Student: The site on this DUF3577 domain-containing protein, from unclassified Limnohabitans, mixes greasy and aromatic side chains on strands with lysines and acidic loops. How does a binder cover the nonpolar part while satisfying the charges?

Target: MSEINTQSSANASNSAKQQGNNYVDMHTMGIGYLSRVREVPVRKGKPFVSCSISGFHGEKGVEDGMTFVPFDVKAASAQAHDVLKQFETQANDRDCKVMIKFRIGDQYIDTYRVTRGDRAGQIGYVLKGRLLQVTHVWIKAAGQSSYALAYEKPAAQPETPAQAPQADGTNG

Starting 70-residue minibinder: QSAGALSDKQFIALMLLTDRFKEVIPPDSSEREIRRGFRRFARDAPVWQSLSRRQKRGALRLVVRMLRPQ

Tutor: It starts by laying its first helix across the strands. Every structure and binding effect we discuss is a computed prediction rather than a measurement. Each candidate is compared with the template, meaning the best design so far.

Student: What does D8L do in the binder's first helix?

Tutor: Computed binding goes down sharply, and no reliable pose emerges. Asp8 hydrogen-bonds to target Tyr33 and Tyr147 and forms salt bridges with target Lys97 and Lys140. Leucine can do neither, which probably explains the loss.

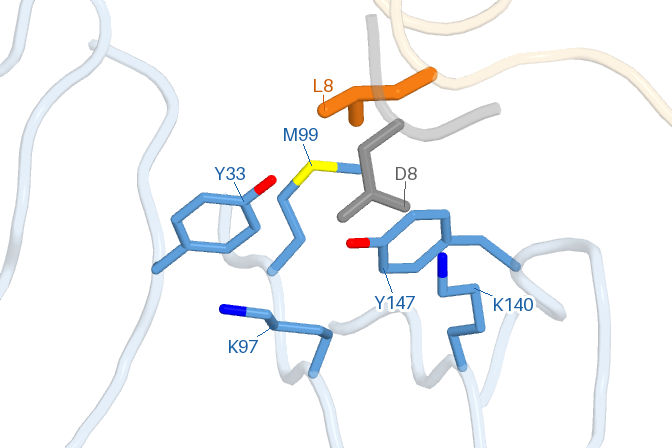
D8L beside target Tyr33, Lys97, Lys140 and Tyr147, with the old side chain gray, the new one orange and target residues blue. Each close-up shows one of several predicted models, with close polar atoms joined by dashes; the text follows the consensus of the predictions, so the two can differ.

Student: And R65W with P69I, in the fourth helix and the loop after it?

Tutor: Computed binding falls steeply. Arg65 rests against target Leu149, while Pro69 grazes target Glu152. The candidate has no dependable pose, so the contacts cannot tell us which substitution is responsible.

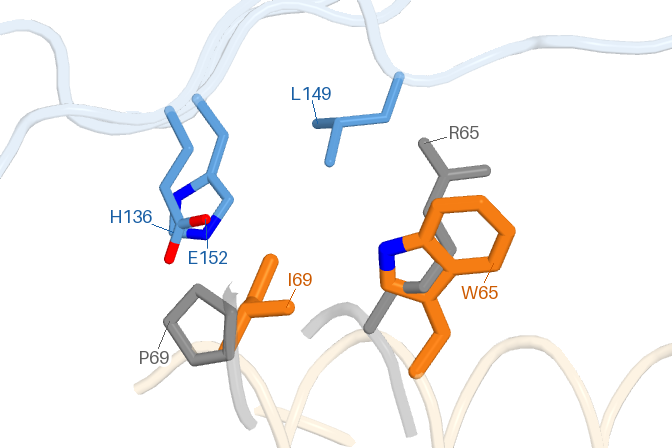
R65W and P69I near target His136, Leu149 and Glu152.

Student: What about L16I in the first helix with P46R in the third?

Tutor: Computed binding goes up, and this becomes the template. Leu16 lies against target Lys60, whereas Ile16 meets target Phe56, a more natural hydrophobic partner. Pro46 has no lasting contact, but Arg46 pairs with target Glu63. Binder Lys9 also trades its salt bridge to target Asp64 for a hydrogen bond to the Glu63 backbone. Either substitution could be helping.

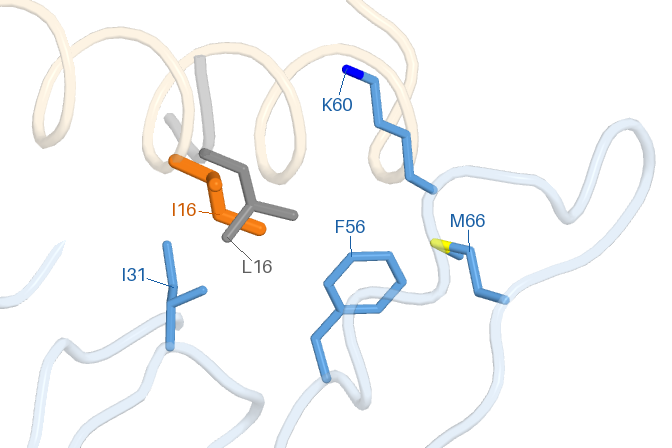
L16I among target Ile31, Phe56, Lys60 and Met66.

Student: Suppose we combine A5E, in the opening loop, with K9S in the first helix.

Tutor: There is a large drop in computed binding. Glu5 keeps alanine's contact with target Ser145 and adds a salt bridge to target Lys140. However, Lys9 reaches the target's Glu63 backbone and Met66, while the short serine only brushes the surface. Binder Ile16 and Arg65 lose contacts too. Lost reach may outweigh the new charge pair, though the effects are not separated.

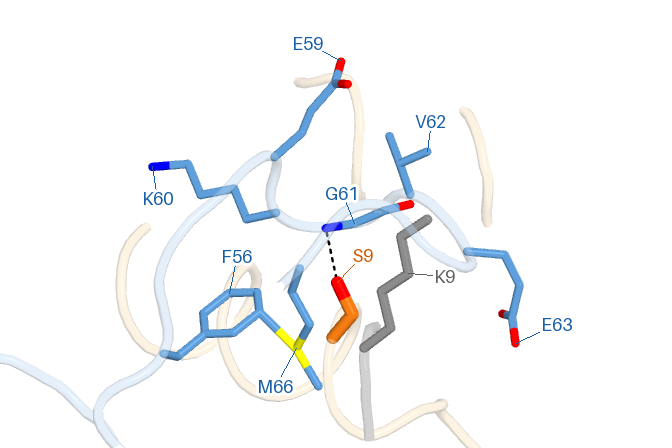
K9S near target Phe56, Glu59, Gly61, Glu63 and Met66.

Student: How do F11W and D19E fare, both in the first helix?

Tutor: Computed binding goes far down, leaving no trustworthy pose. Phe11 nestles against target Met99, Trp138 and Tyr147, and Asp19 pairs with target Lys101. Both replacements keep the chemical type but add size, so either might spoil a close fit.

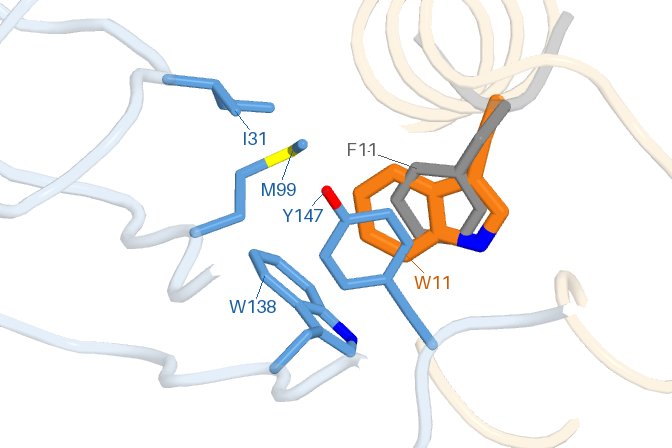
F11W beside target Ile31, Met99, Trp138 and Tyr147.

Student: What happens with A13L in that helix and R68L in the tail?

Tutor: Computed binding rises sharply, and both substitutions join the template. Ala13 makes no consistent contact, but Leu13 reaches target Phe56 and Glu59, and binder Lys9 gains a salt bridge to Glu59. Position 68 stays off the target before and after. Wider hydrophobic coverage is a plausible cause, but the gain belongs to the pair.

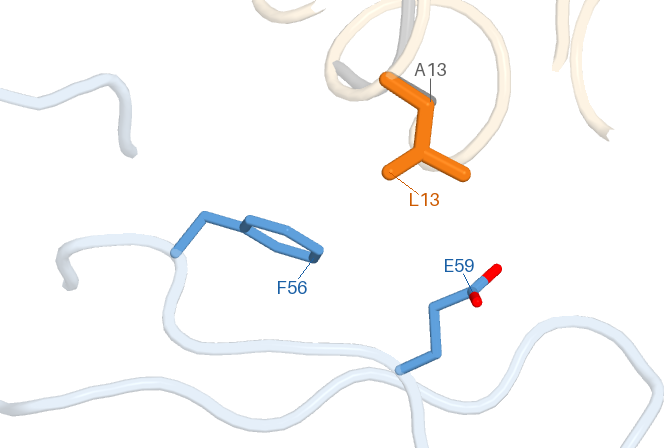
A13L beside target Phe56 and Glu59.

Student: And L13P together with M15E?

Tutor: Down goes computed binding, by a wide margin and with no convincing pose. Leu13 covers target Phe56, and Met15, on the same helix, lies against target Ile31 and Trp138. Proline can disrupt a helix, and glutamate brings charge to a nonpolar patch, so both are suspects.

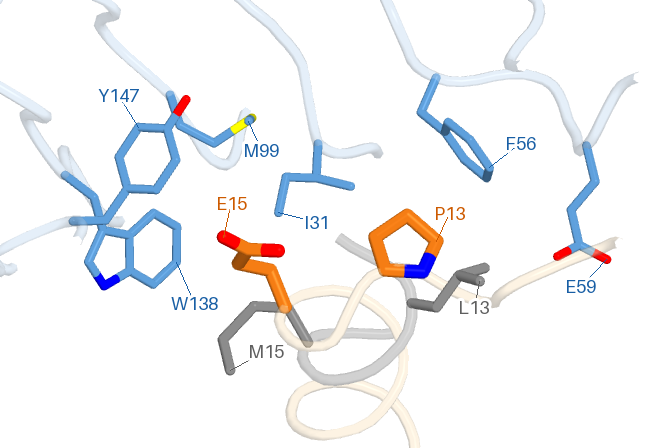
L13P and M15E laid onto the earlier design's pose, near target Ile31, Phe56, Glu59 and Trp138.

Student: What does D19Y do alone?

Tutor: It plainly lowers computed binding. Tyrosine still touches target Lys101 but cannot form the aspartate's salt bridge, and binder Ile16 loses touch with target Ile31. I infer that a matching charge serves this lysine better than a ring.

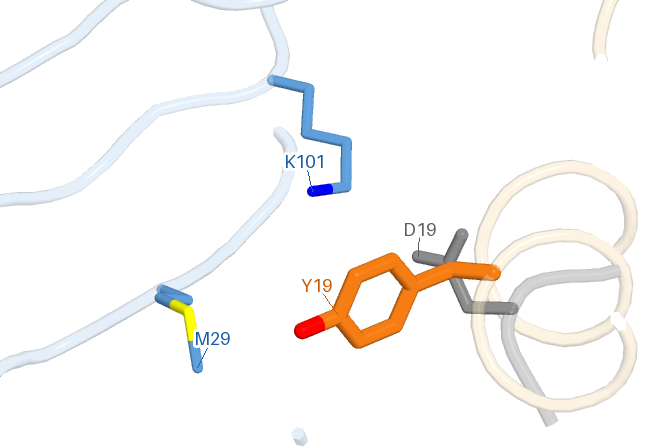
D19Y beside target Met29 and Lys101.

Student: What about D8P with L13R?

Tutor: Computed binding drops heavily, and the pose is unresolved. Proline removes Asp8's bonds to the target's tyrosines and lysines, while arginine puts a charge where Leu13 covers target Phe56. This agrees with D8L, although either substitution could be at fault.

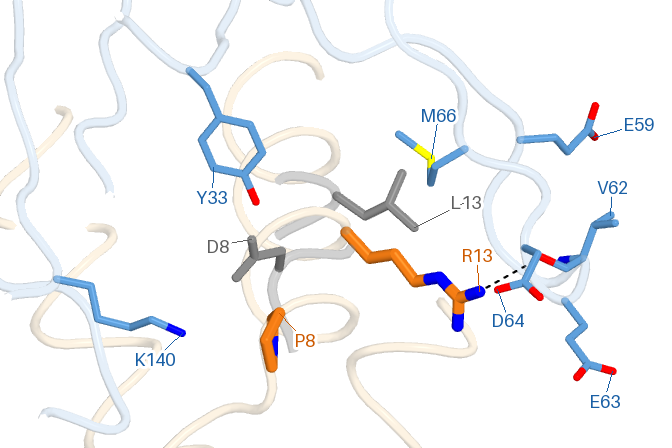
D8P and L13R with target Tyr33, Glu59, Glu63, Asp64, Met66 and Lys140.

Student: How about K9R with I12L, about a helical turn apart?

Tutor: The pair takes computed binding a long way down. Arg9 keeps the salt bridge to target Glu59 but loses lysine's hydrogen bonds to the target backbone at Glu63 and Gly65. Ile12 sits on target Phe56 and Met99, and Leu12 also touches target Ile31, Met66 and Phe68. Preserving charge and hydrophobicity is apparently not enough.

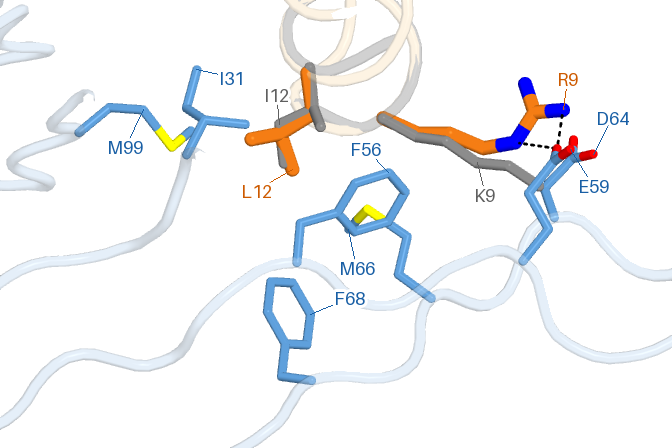
K9R and I12L among target Ile31, Phe56, Glu59, Asp64, Met66, Phe68 and Met99.

Student: And I12V by itself?

Tutor: Computed binding sinks sharply. Valine keeps target Phe56 and Met99 and adds Ile31 and Met66, but binder Lys9 loses its hold on target Glu59, Asp64 and the Gly65 backbone. The smaller side chain may seat the helix differently.

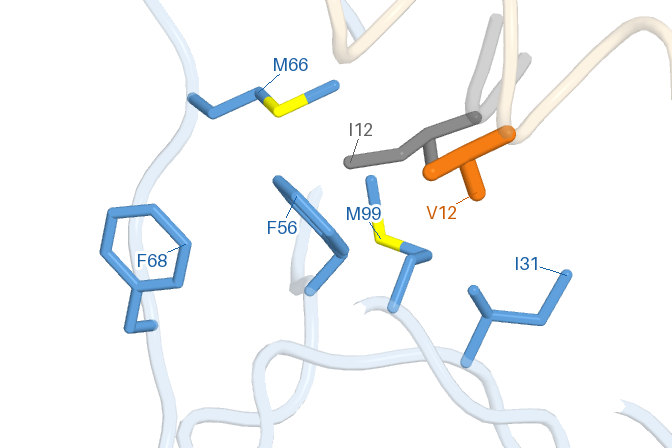
I12V among target Ile31, Phe56, Met66, Phe68 and Met99.

Student: What of I12L by itself?

Tutor: Computed binding goes down clearly, though less than with K9R alongside, suggesting that Arg9 carries its own cost. Leucine retains target Phe56 and Met99 and adds Ile31 and Phe68. Those contacts do not explain the decline; isoleucine's branching may simply fit better.

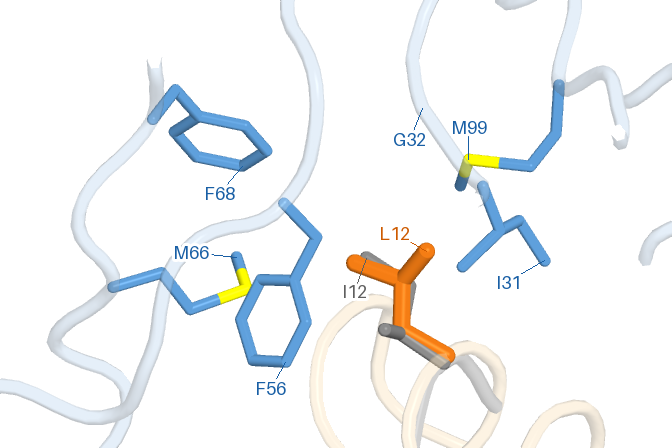
I12L among target Ile31, Phe56, Phe68 and Met99.

Student: What if L6F, in the opening loop, accompanies I12T?

Tutor: The loss in computed binding is large, and no credible pose remains. Leu6 only skims target Ser145. Threonine brings a hydroxyl to Ile12's greasy seat on target Phe56 and Met99, a likely penalty, though Phe6 may contribute.

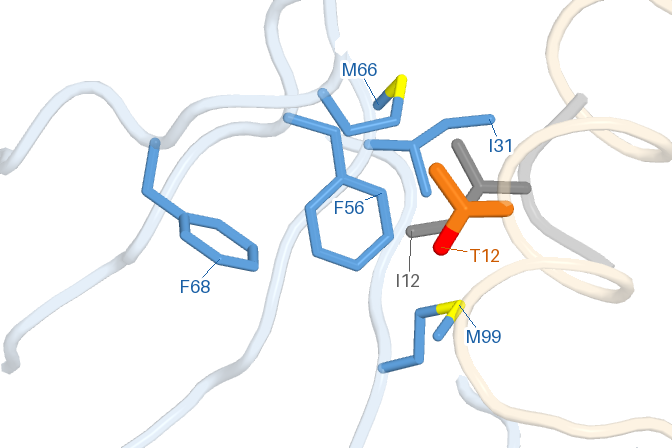
I12T among target Ile31, Phe56, Met66, Phe68 and Met99.

Student: And R65K with Q70N, at the binder's far end?

Tutor: Computed binding holds about level, and the template stays. Lys65 touches target Leu149 more lightly than arginine does, and position 70 has no regular partner either way. This edge seems to tolerate these conservative substitutions.

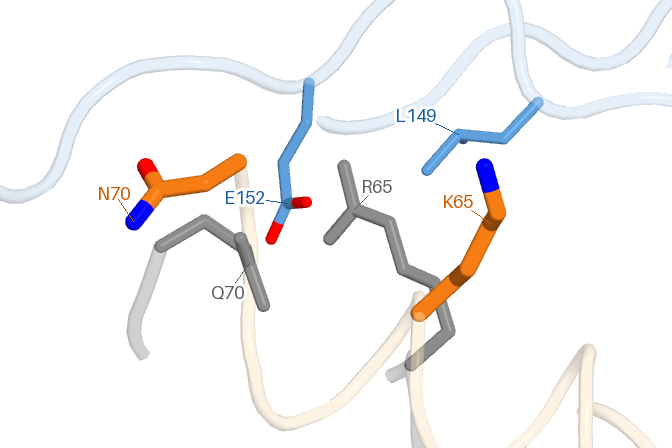
R65K and Q70N near target Leu149 and Glu152.

Student: How does M15V fare?

Tutor: Computed binding climbs plainly, so Val15 enters the template. It keeps methionine's contacts with target Ile31 and Trp138 and adds Lys101. Binder Ile12 now meets target Ile31, binder Leu62 meets target Trp138, and binder Pro69 meets target Glu152. A compact side chain perhaps lets its neighbors settle closer.

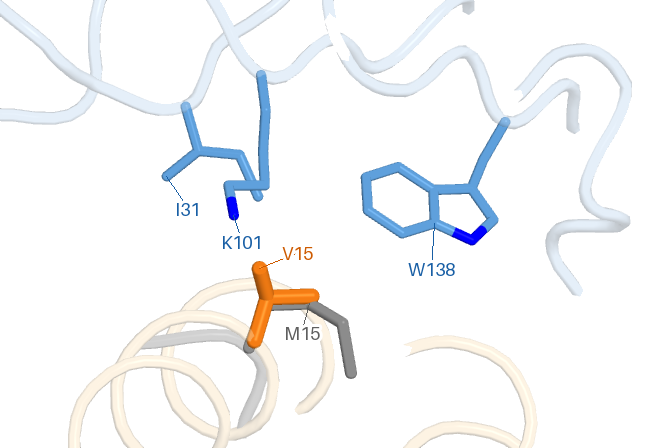
M15V beside target Ile31, Lys101 and Trp138.

Student: With Val15 present, what does I12V do?

Tutor: It sends computed binding clearly down. Valine keeps target Ile31, Phe56 and Met99 and adds Met66. Binder Lys9 gains other contacts but again loses its salt bridge to target Glu59, and binder Ile16 leaves target Phe56. This also suggests a shifted helix.

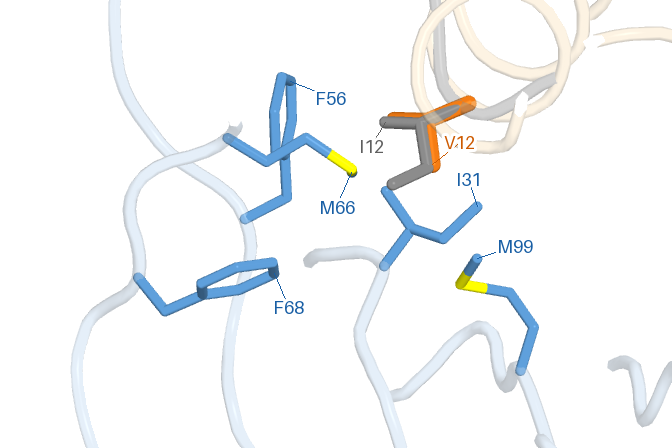
I12V with target Ile31, Phe56, Met66, Phe68 and Met99.

Student: And I12L with L62E, in the fourth helix?

Tutor: Computed binding plunges, with no reliable pose. Leucine at 12 is already unfavorable on the earlier template, and glutamate replaces Leu62's nonpolar contact with target Trp138 with a charged group. Both may hurt, in unknown shares.

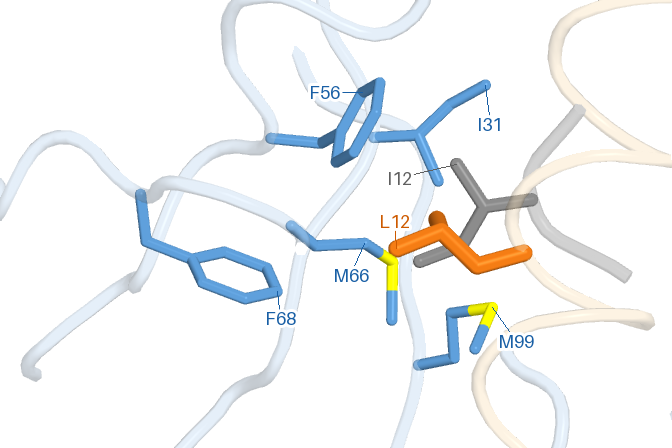
I12L with target Ile31, Phe56, Met66, Phe68 and Met99.

Student: What does L13P do alone?

Tutor: Computed binding goes steeply down. Leu13 lies on target Phe56, whereas proline touches target Lys60, and binder Lys9 loses target Glu59 and Asp64. Lost coverage and a distorted helix are both plausible. Proline could thus account for the earlier drop without M15E.

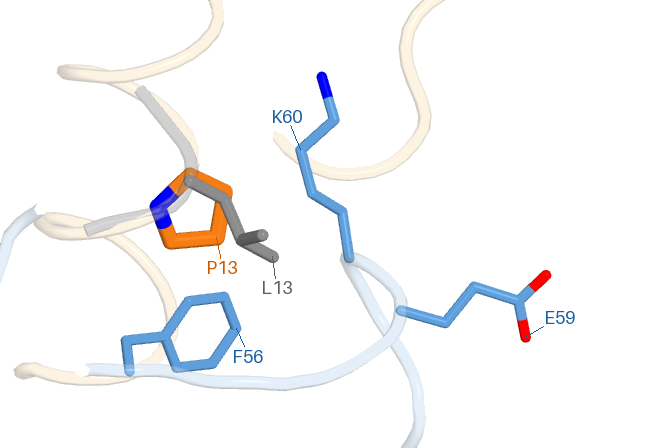
L13P near target Phe56, Glu59 and Lys60.

Student: Which design comes out best overall?

Tutor: The template carrying A13L, M15V, L16I, P46R and R68L. Its computed binding is far above the start, and its interface is confidently predicted.

Sequence: QSAGALSDKQFILLVILTDRFKEVIPPDSSEREIRRGFRRFARDARVWQSLSRRQKRGALRLVVRMLLPQ

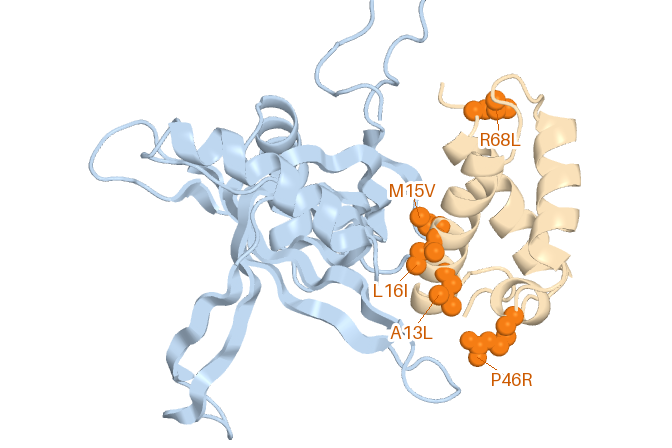
The whole final complex, with the target pale blue, the binder pale orange and side chains differing from the start as orange spheres.

Student: So what does this target want from a binder?

Tutor: The predictions favor a first helix with a well-fitted hydrophobic face. Binder Phe11, Ile12, Leu13, Val15 and Ile16 together cover target Ile31, Phe56, Met99, Trp138 and Tyr147, with binder Leu62 and Met66 also against Trp138. The clearest preferences are isoleucine over leucine or valine at 12, and valine over methionine at 15.

Around that face, they favor matched charges: binder Asp8 for target Lys97, Lys140 and the nearby tyrosines, binder Lys9 for target Glu59 and the adjacent loop backbone, and binder Asp19 for target Lys101. Binder Arg46 ends up paired with Glu59 too, though its own contribution is untested.

They disfavor losing the acids at 8 and 19 or putting proline at 13. Less certainly, since the evidence comes from paired substitutions, they argue against replacing Lys9 or adding polar groups to the hydrophobic face. Touching more target residues does not by itself raise computed binding.